# Editing a minibinder against RecX

The target is regulatory protein RecX from Micrococcales.

Target sequence: MPFADVASPPPEWAAGTRRETPPSVPQPPQPDPATVGVEPDAHDVARQIVLRQLTNSPKSRAQLEQALAKRGCAPDVAAGVLDRMEEVGLVDDAAYAGMLVRSQQAGRGLARRALAQNLRQKGVSDEVAESVLDDVDPAGEEERARDLVEKRLRRLHGLDRTVQMRRLAGLLARKGYPSEVSMRVIREALDATPEHQRD

Starting binder sequence: MSEEEKEKIVSFELFRLSDILKKPKNKKLDREDAEFLLEFLLRMIRIARGLDEEFLEEALEIADFILKRYFPDFEEKRR

Folding the sequences together gives this model.
Amino acid sequence: MPFADVASPPPEWAAGTRRETPPSVPQPPQPDPATVGVEPDAHDVARQIVLRQLTNSPKSRAQLEQALAKRGCAPDVAAGVLDRMEEVGLVDDAAYAGMLVRSQQAGRGLARRALAQNLRQKGVSDEVAESVLDDVDPAGEEERARDLVEKRLRRLHGLDRTVQMRRLAGLLARKGYPSEVSMRVIREALDATPEHQRD
Amino acid sequence: MSEEEKEKIVSFELFRLSDILKKPKNKKLDREDAEFLLEFLLRMIRIARGLDEEFLEEALEIADFILKRYFPDFEEKRR
Repeated sequence: MPFADVASPPPEWAAGTRRETPPSVPQPPQPDPATVGVEPDAHDVARQIVLRQLTNSPKSRAQLEQALAKRGCAPDVAAGVLDRMEEVGLVDDAAYAGMLVRSQQAGRGLARRALAQNLRQKGVSDEVAESVLDDVDPAGEEERARDLVEKRLRRLHGLDRTVQMRRLAGLLARKGYPSEVSMRVIREALDATPEHQRD
Repeated sequence: MSEEEKEKIVSFELFRLSDILKKPKNKKLDREDAEFLLEFLLRMIRIARGLDEEFLEEALEIADFILKRYFPDFEEKRR
């Protein structure tokens, strides 16, 4: 019986349950914690982890790599599983990015700059993010800005035009709209509002 | 997770699964790949049972497609 003093695998991608007295050879690679004491091979365990992650929500490859690493999956096993899933199409950062962009535009009205930042935070490469964002129609982006301004302006009724301008500009800046587009949209909306029309 | 969020996820994944299975390059899927996709689809079916019937129907059509293409012996025994 090897060492009872090793109650759990060490954290250094730690040796699994195996003996602590090597026969003049280096310690084997650290077993991942997801496979310690499990009869299925490491690839099957990794695949099940990925399935569970994808069932909860769509994920980028980087998010799946992180989830596998967090559960102790060896990097070469994780790469092999994820490479195959990309080849099959189940892992697809362009599809993930497209879904996230549509969701964030519809749900939060975000513009290109904010969308690019969110994609980077989710681990999507700049190349993939730019490719997906290049499909975003500038006219549609300006229309979303117009909708945001119109909705918010209803809650700003009665304030001075300068205060309305400042608050609307802040809103659009936080959503990632360029200053030129923002100022044009805001001025058009304020000029169309009856409280600011001259008699 | 709200029902609206579940619908968006199921709709997205069912569309992707259908696209994966019908693309010419995906004709290179082996039986192990098909089993993996079917297992993922079964997880989507469990979510879809709590949504509008059309999501479940779509998921079952995709499952039937996988079975007929990659598991023809299984389909013969069922008949």

All structures and binding outcomes described here are computed, not measured.

## Step 1: R31Y

What happens when tyrosine replaces R31 in the binder's second helix?

Result: Predicted binding is essentially unchanged. Neither side chain keeps a steady contact with the target, which probably explains the tolerance. The starting design remains the template, meaning the best design so far, on which each step is built and against which it is judged.

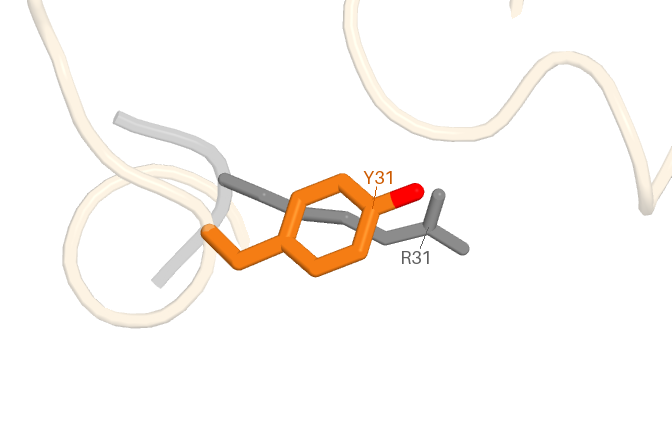
R31Y, with the old side chain in gray and the new one in orange; target residues, blue in close-ups, are too distant to appear here. Throughout, dashed lines are the polar contacts of just the one model drawn; a bond that most other predictions lack is treated as absent in the text.

## Step 2: R16E and F36Q

How does the binder fare with glutamate at position 16 in helix 1 and glutamine at position 36 in helix 2?

Result: The pair is predicted to impair binding severely and is dropped. In the template, R16 hydrogen-bonds to the backbone of target G89 and L90, while F36 lies against target R47, L51, M85 and L90. Glutamate cannot donate hydrogen bonds as arginine does, and glutamine brings a polar group to a largely hydrophobic patch. Either could be responsible, but the variant cannot be placed reliably on the target.

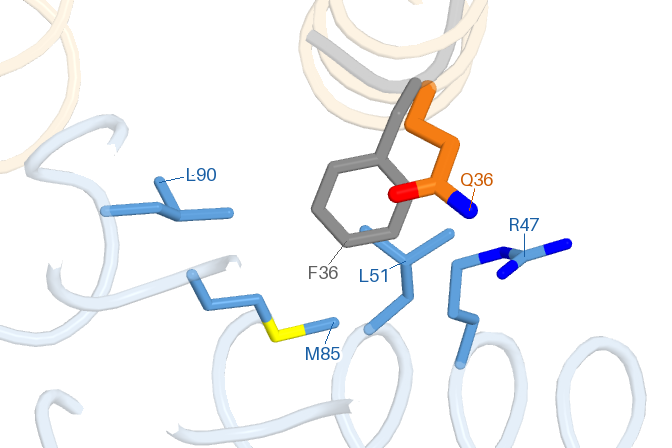
F36Q, overlaid on the template's pose, with target R47, L51, M85 and L90.

## Step 3: F12Q and R16I

What if helix 1 trades F12 for glutamine and R16 for isoleucine?

Result: Predicted binding is greatly impaired, so the template stays. Binder F12 normally rests against target P58, A95 and M99, a nonpolar surface suited to an aromatic ring. The edits remove both that ring and the hydrogen-bonding group of binder R16. No dependable binding arrangement emerges, and the two effects cannot be separated.

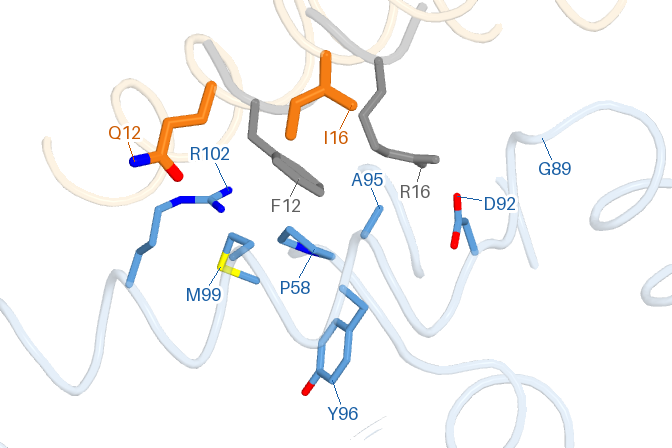
F12Q and R16I, overlaid on the template's pose, near target P58, G89, D92, A95 and M99.

## Step 4: R16H and I20L

What do histidine at position 16 and leucine at position 20 do in the binder's first helix?

Result: Together they are predicted to impair binding sharply, and neither is kept. Binder H16 retains the backbone hydrogen bond to target G89 and touches D92, but loses the bond to L90. Binder L20 meets target V88 and G89, whereas I20 also reaches L90. The salt bridge from binder E32 to target R47 disappears too. A weaker hold around target L90 is a plausible cause, though neither edit is isolated.

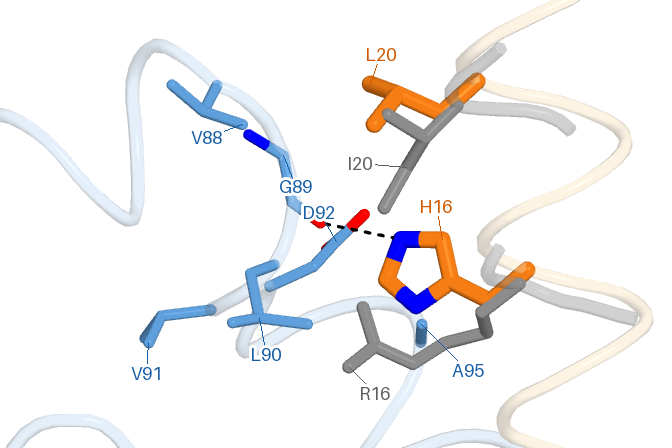
R16H and I20L beside target V88, G89, L90 and D92.

## Step 5: E39Q

Does removing the charge from binder E39, in helix 2, matter?

Result: The edit is predicted to leave binding about the same. Like glutamate, glutamine hydrogen-bonds to target Q48 and leans on L51, so the charge appears dispensable. The template keeps E39.

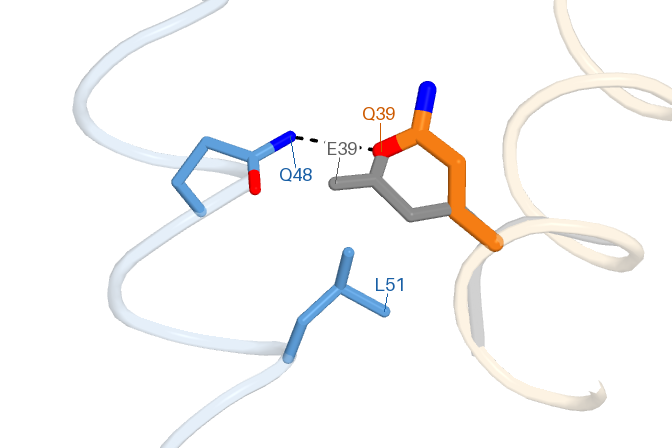
E39Q with target Q48 and L51, the template overlaid on the new pose.

## Step 6: D33E

What follows from lengthening binder D33, in helix 2, by one methylene group?

Result: A large impairment of binding is predicted, and D33 stays. The aspartate forms a salt bridge with target R84, while the glutamate variant has no trustworthy pose. Since the charge is the same, side-chain length and geometry probably matter here.

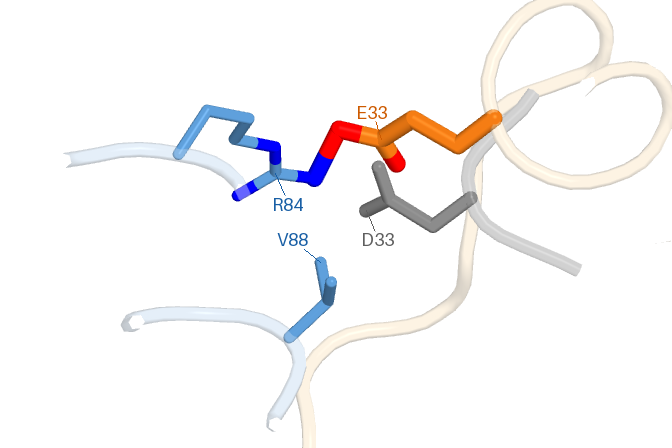
D33E beside target R84 and V88.

## Step 7: E32N and R43L

How does the binder respond when two charged residues in helix 2 become asparagine and leucine?

Result: These edits are predicted to impair binding and are discarded. Binder E32 sits near the like-charged target D44 but forms a salt bridge with R47; N32 only grazes target R84. Binder L43 preserves the arginine's contacts with target L51 and T55. The binder also shifts, drawing its F36 off target L51 and L90 and its I20 off target V88. These losses may outweigh the new contacts with target N56 and R84.

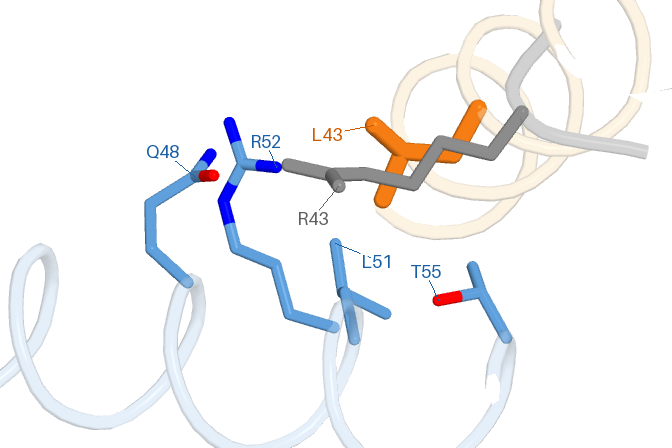
R43L with target Q48, L51, R52 and T55.

## Step 8: D33E and M44L

What happens when D33E is paired with leucine at position 44, farther along the binder's second helix?

Result: Binding is predicted to be heavily impaired, leaving the template as it is. In a shifted pose, binder E33 bridges to target R84 and touches V88, but approaches the negative E87. Binder L44 loses the methionine's contact with target T55. Charge repulsion may contribute, and because D33E is damaging alone, the effect of M44L is unclear.

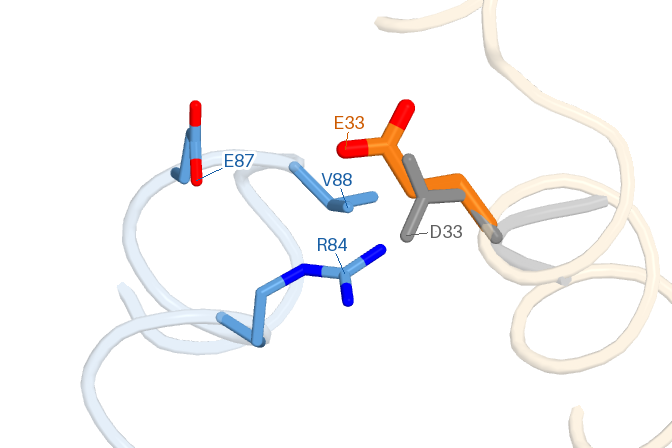
D33E with target R84, E87 and V88, the template overlaid on the new pose.

## Step 9: E13Q and E39G

What if binder E13 in helix 1 becomes glutamine and E39 in helix 2 becomes glycine?

Result: Predicted binding holds steady, and the edits are not adopted. Binder E13 only brushes target L54 and P58, whereas Q13 hydrogen-bonds to the L54 backbone. Glycine gives up the contacts with target Q48 and L51. Elsewhere, binder R16 gains a salt bridge to target D92, while binder R43 nears the like-charged target R52. Gains and losses may cancel, or each may be small.

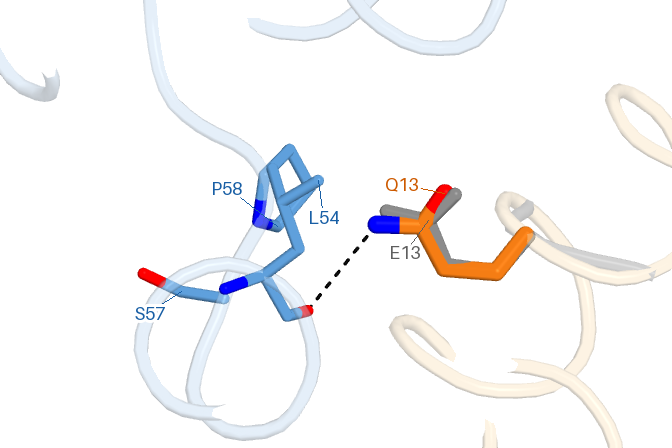
E13Q with target L54, S57 and P58, the template overlaid on the new pose.

## Step 10: I9L and R31Y

How does leucine at binder position 9, in helix 1, fare alongside R31Y?

Result: The pair is predicted to improve binding, and both edits enter the template. Binder I9 contacts target P58, while L9 reaches S57 as well, perhaps because leucine branches farther from the backbone. Binder Y31 still has no lasting contact and is neutral alone in step 1, which points to I9L as the likelier cause.

Farther away, binder K25 and N26 gain hydrogen bonds to the backbone of target E87 and V88, respectively. Binder D30 forms a salt bridge with target R84, and binder L29 leaves target V88.

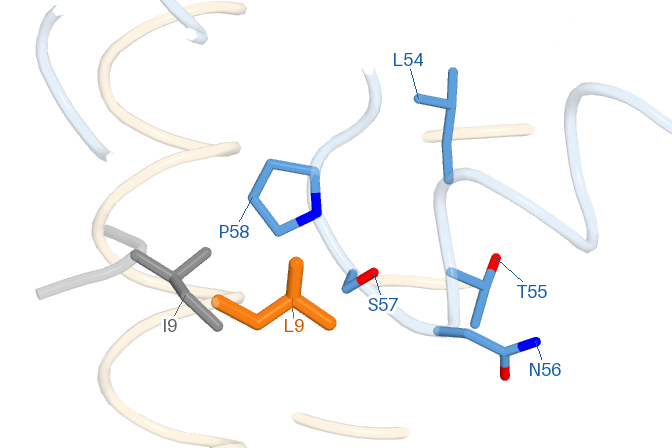
I9L beside target L54, T55, N56, S57 and P58.

## Step 11: F12I

What is the effect of exchanging binder F12 for another hydrophobic residue, isoleucine?

Result: This edit is predicted to impair binding greatly, so F12 stays. Phenylalanine spans target P58, A95 and M99, but isoleucine reaches only M99. The salt bridge between binder D30 and target R84 is also lost. Hydrophobicity alone seems insufficient without the ring's size and shape.

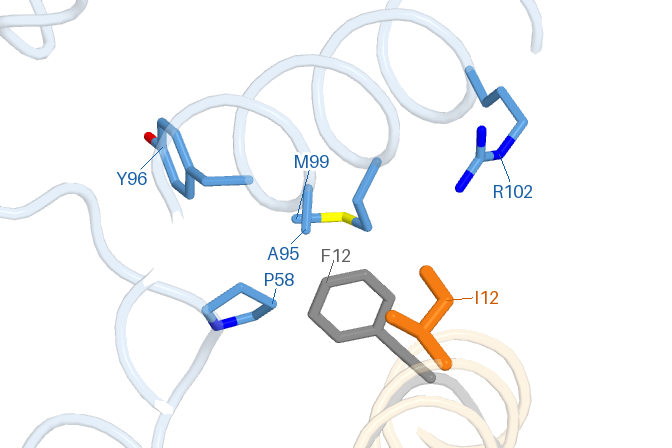
F12I with target P58, A95, Y96, M99 and R102.

## Step 12: F36V

What happens when binder F36, in helix 2, becomes the smaller valine?

Result: An improvement in binding is predicted, and V36 joins the template. Phenylalanine presses against target R47, L51, M85 and L90, all of which valine merely skims. Binder I20 also loses its contact with target L90. The contacts do not explain the gain, although relief of crowding is one possibility.

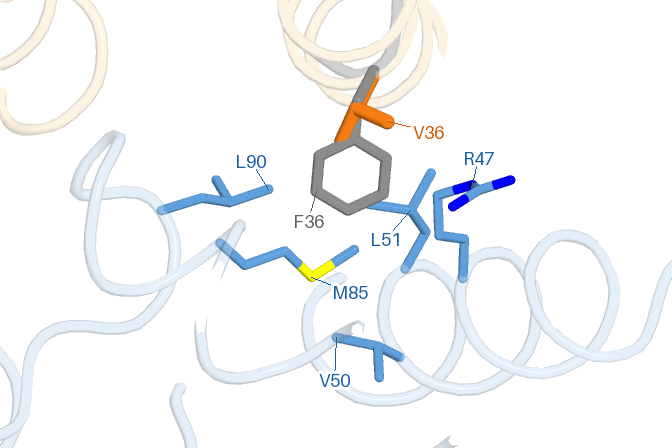
F36V with target R47, V50, L51, M85 and L90.

## Step 13: E39L

How does a nonpolar leucine do at binder position 39?

Result: No appreciable change in binding is predicted, and the template stands. Leucine loses the hydrogen bond to target Q48 and makes only glancing contact with Q48 and L51, while binder V36 settles against target M85. That hydrogen bond appears to contribute little.

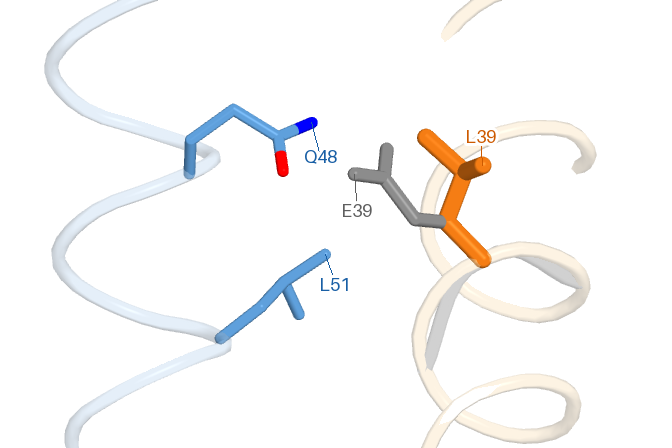
E39L with target Q48 and L51, the template overlaid on the new pose.

## Step 14: M1Q and I20L

What comes of glutamine at the binder's N-terminus together with leucine at position 20?

Result: Predicted binding stays level, and neither edit is carried forward. In a shifted pose, binder Q1 hydrogen-bonds to the backbone of target N56, which M1 scarcely reaches. Binder L20 keeps contact with target G89 but loses V88. This tolerance suggests that R16H is the costlier edit in step 4, although the template and partner edit differ.

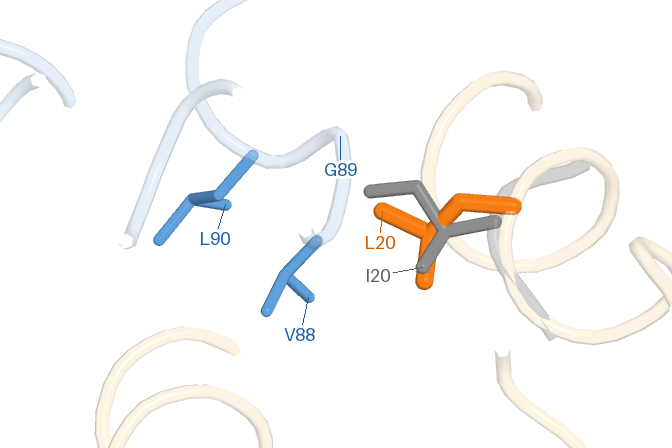
I20L with target V88, G89 and L90, the template overlaid on the new pose.

## Step 15: E39Q

What does E39Q do now that the template carries L9, Y31 and V36?

Result: Again, binding is predicted to be about the same, so E39 remains. The binder shifts, and its Q39 keeps the hydrogen bond to target Q48 while losing contact with L51. As before, the charge seems unnecessary.

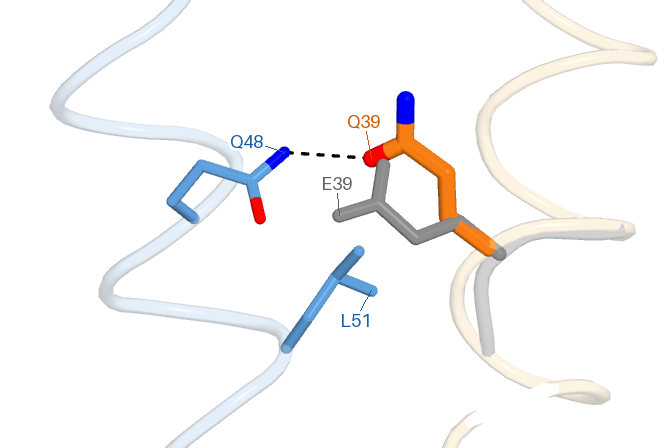
E39Q beside target Q48 and L51.

## Step 16: K25R

What if arginine replaces K25 in the loop between the binder's first two helices?

Result: The exchange is predicted to make little difference to binding and is not kept. Lysine hydrogen-bonds to the backbone of target E87. Arginine bonds to that of target V88 instead, and binder N26 loses its own bond there. The loop appears to rearrange its contacts without a net benefit.

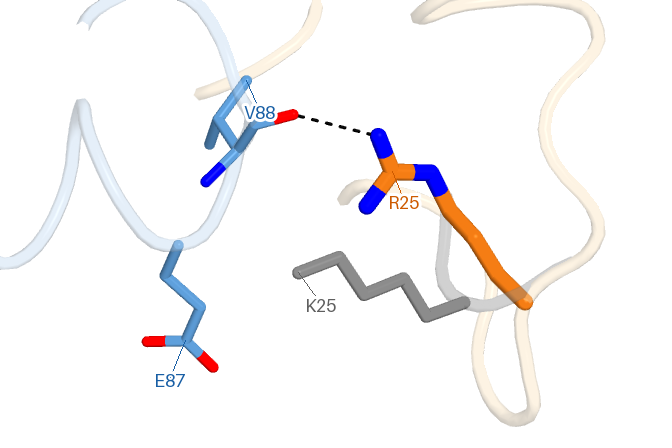
K25R beside target E87 and V88.

## Step 17: E32K and D33E

How does reversing the charge at binder position 32 combine with a longer acid at position 33?

Result: The combination is predicted to impair binding, and the template is retained. Binder E32 has only a faint contact with target R47, and K32 has no steady partner. Like D33, binder E33 bridges to target R84 and touches V88, but it also comes close to E87. Repulsion there would fit step 8, though a contribution from E32K cannot be excluded. New contacts from binder L9 and I47 to target T55 do not appear to compensate.

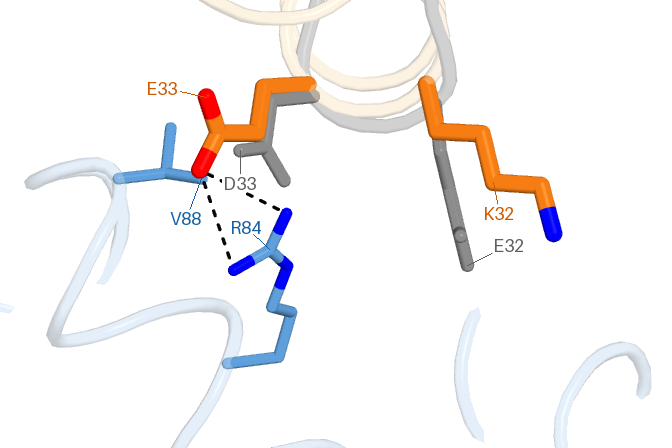
E32K and D33E with target R84 and V88, the template overlaid on the new pose.

## The final design: I9L, R31Y and F36V

The best design overall is the template from step 12. Together, its three edits are predicted to improve binding greatly over the start, and its interface is modelled with confidence.

Final binder sequence: MSEEEKEKLVSFELFRLSDILKKPKNKKLDYEDAEVLLEFLLRMIRIARGLDEEFLEEALEIADFILKRYFPDFEEKRR

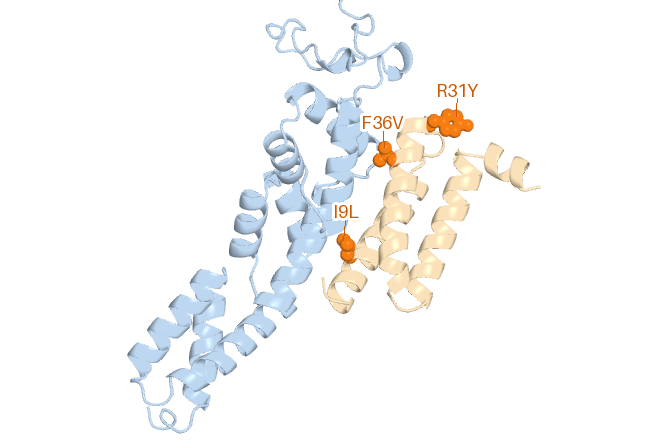
The final complex, with the target in pale blue, the binder in pale orange and the side chains from I9L, R31Y and F36V as orange spheres.

## What this target wants from a binder

On binder helix 1, the predictions favor leucine at position 9 against target S57 and P58, and phenylalanine at 12 across target P58, A95 and M99. They also favor keeping arginine at 16 to hydrogen-bond to the backbone of target G89 and L90, although that position is only ever edited alongside another.

On binder helix 2, they favor a short acid, aspartate, at 33 opposite target R84, and the compact valine over phenylalanine at 36. Binder L37 and F40, never edited, provide modelled hydrophobic contacts across target L51, L54, V88 and L90. Binder positions 25, 31 and 39 tolerate the replacements tried.

The predictions argue against shrinking binder F12, lengthening D33 or, less certainly, replacing R16 or neutralizing E32 and R43 together. At positions 12 and 33 especially, they favor matching the side chain's size and shape as well as its chemical class.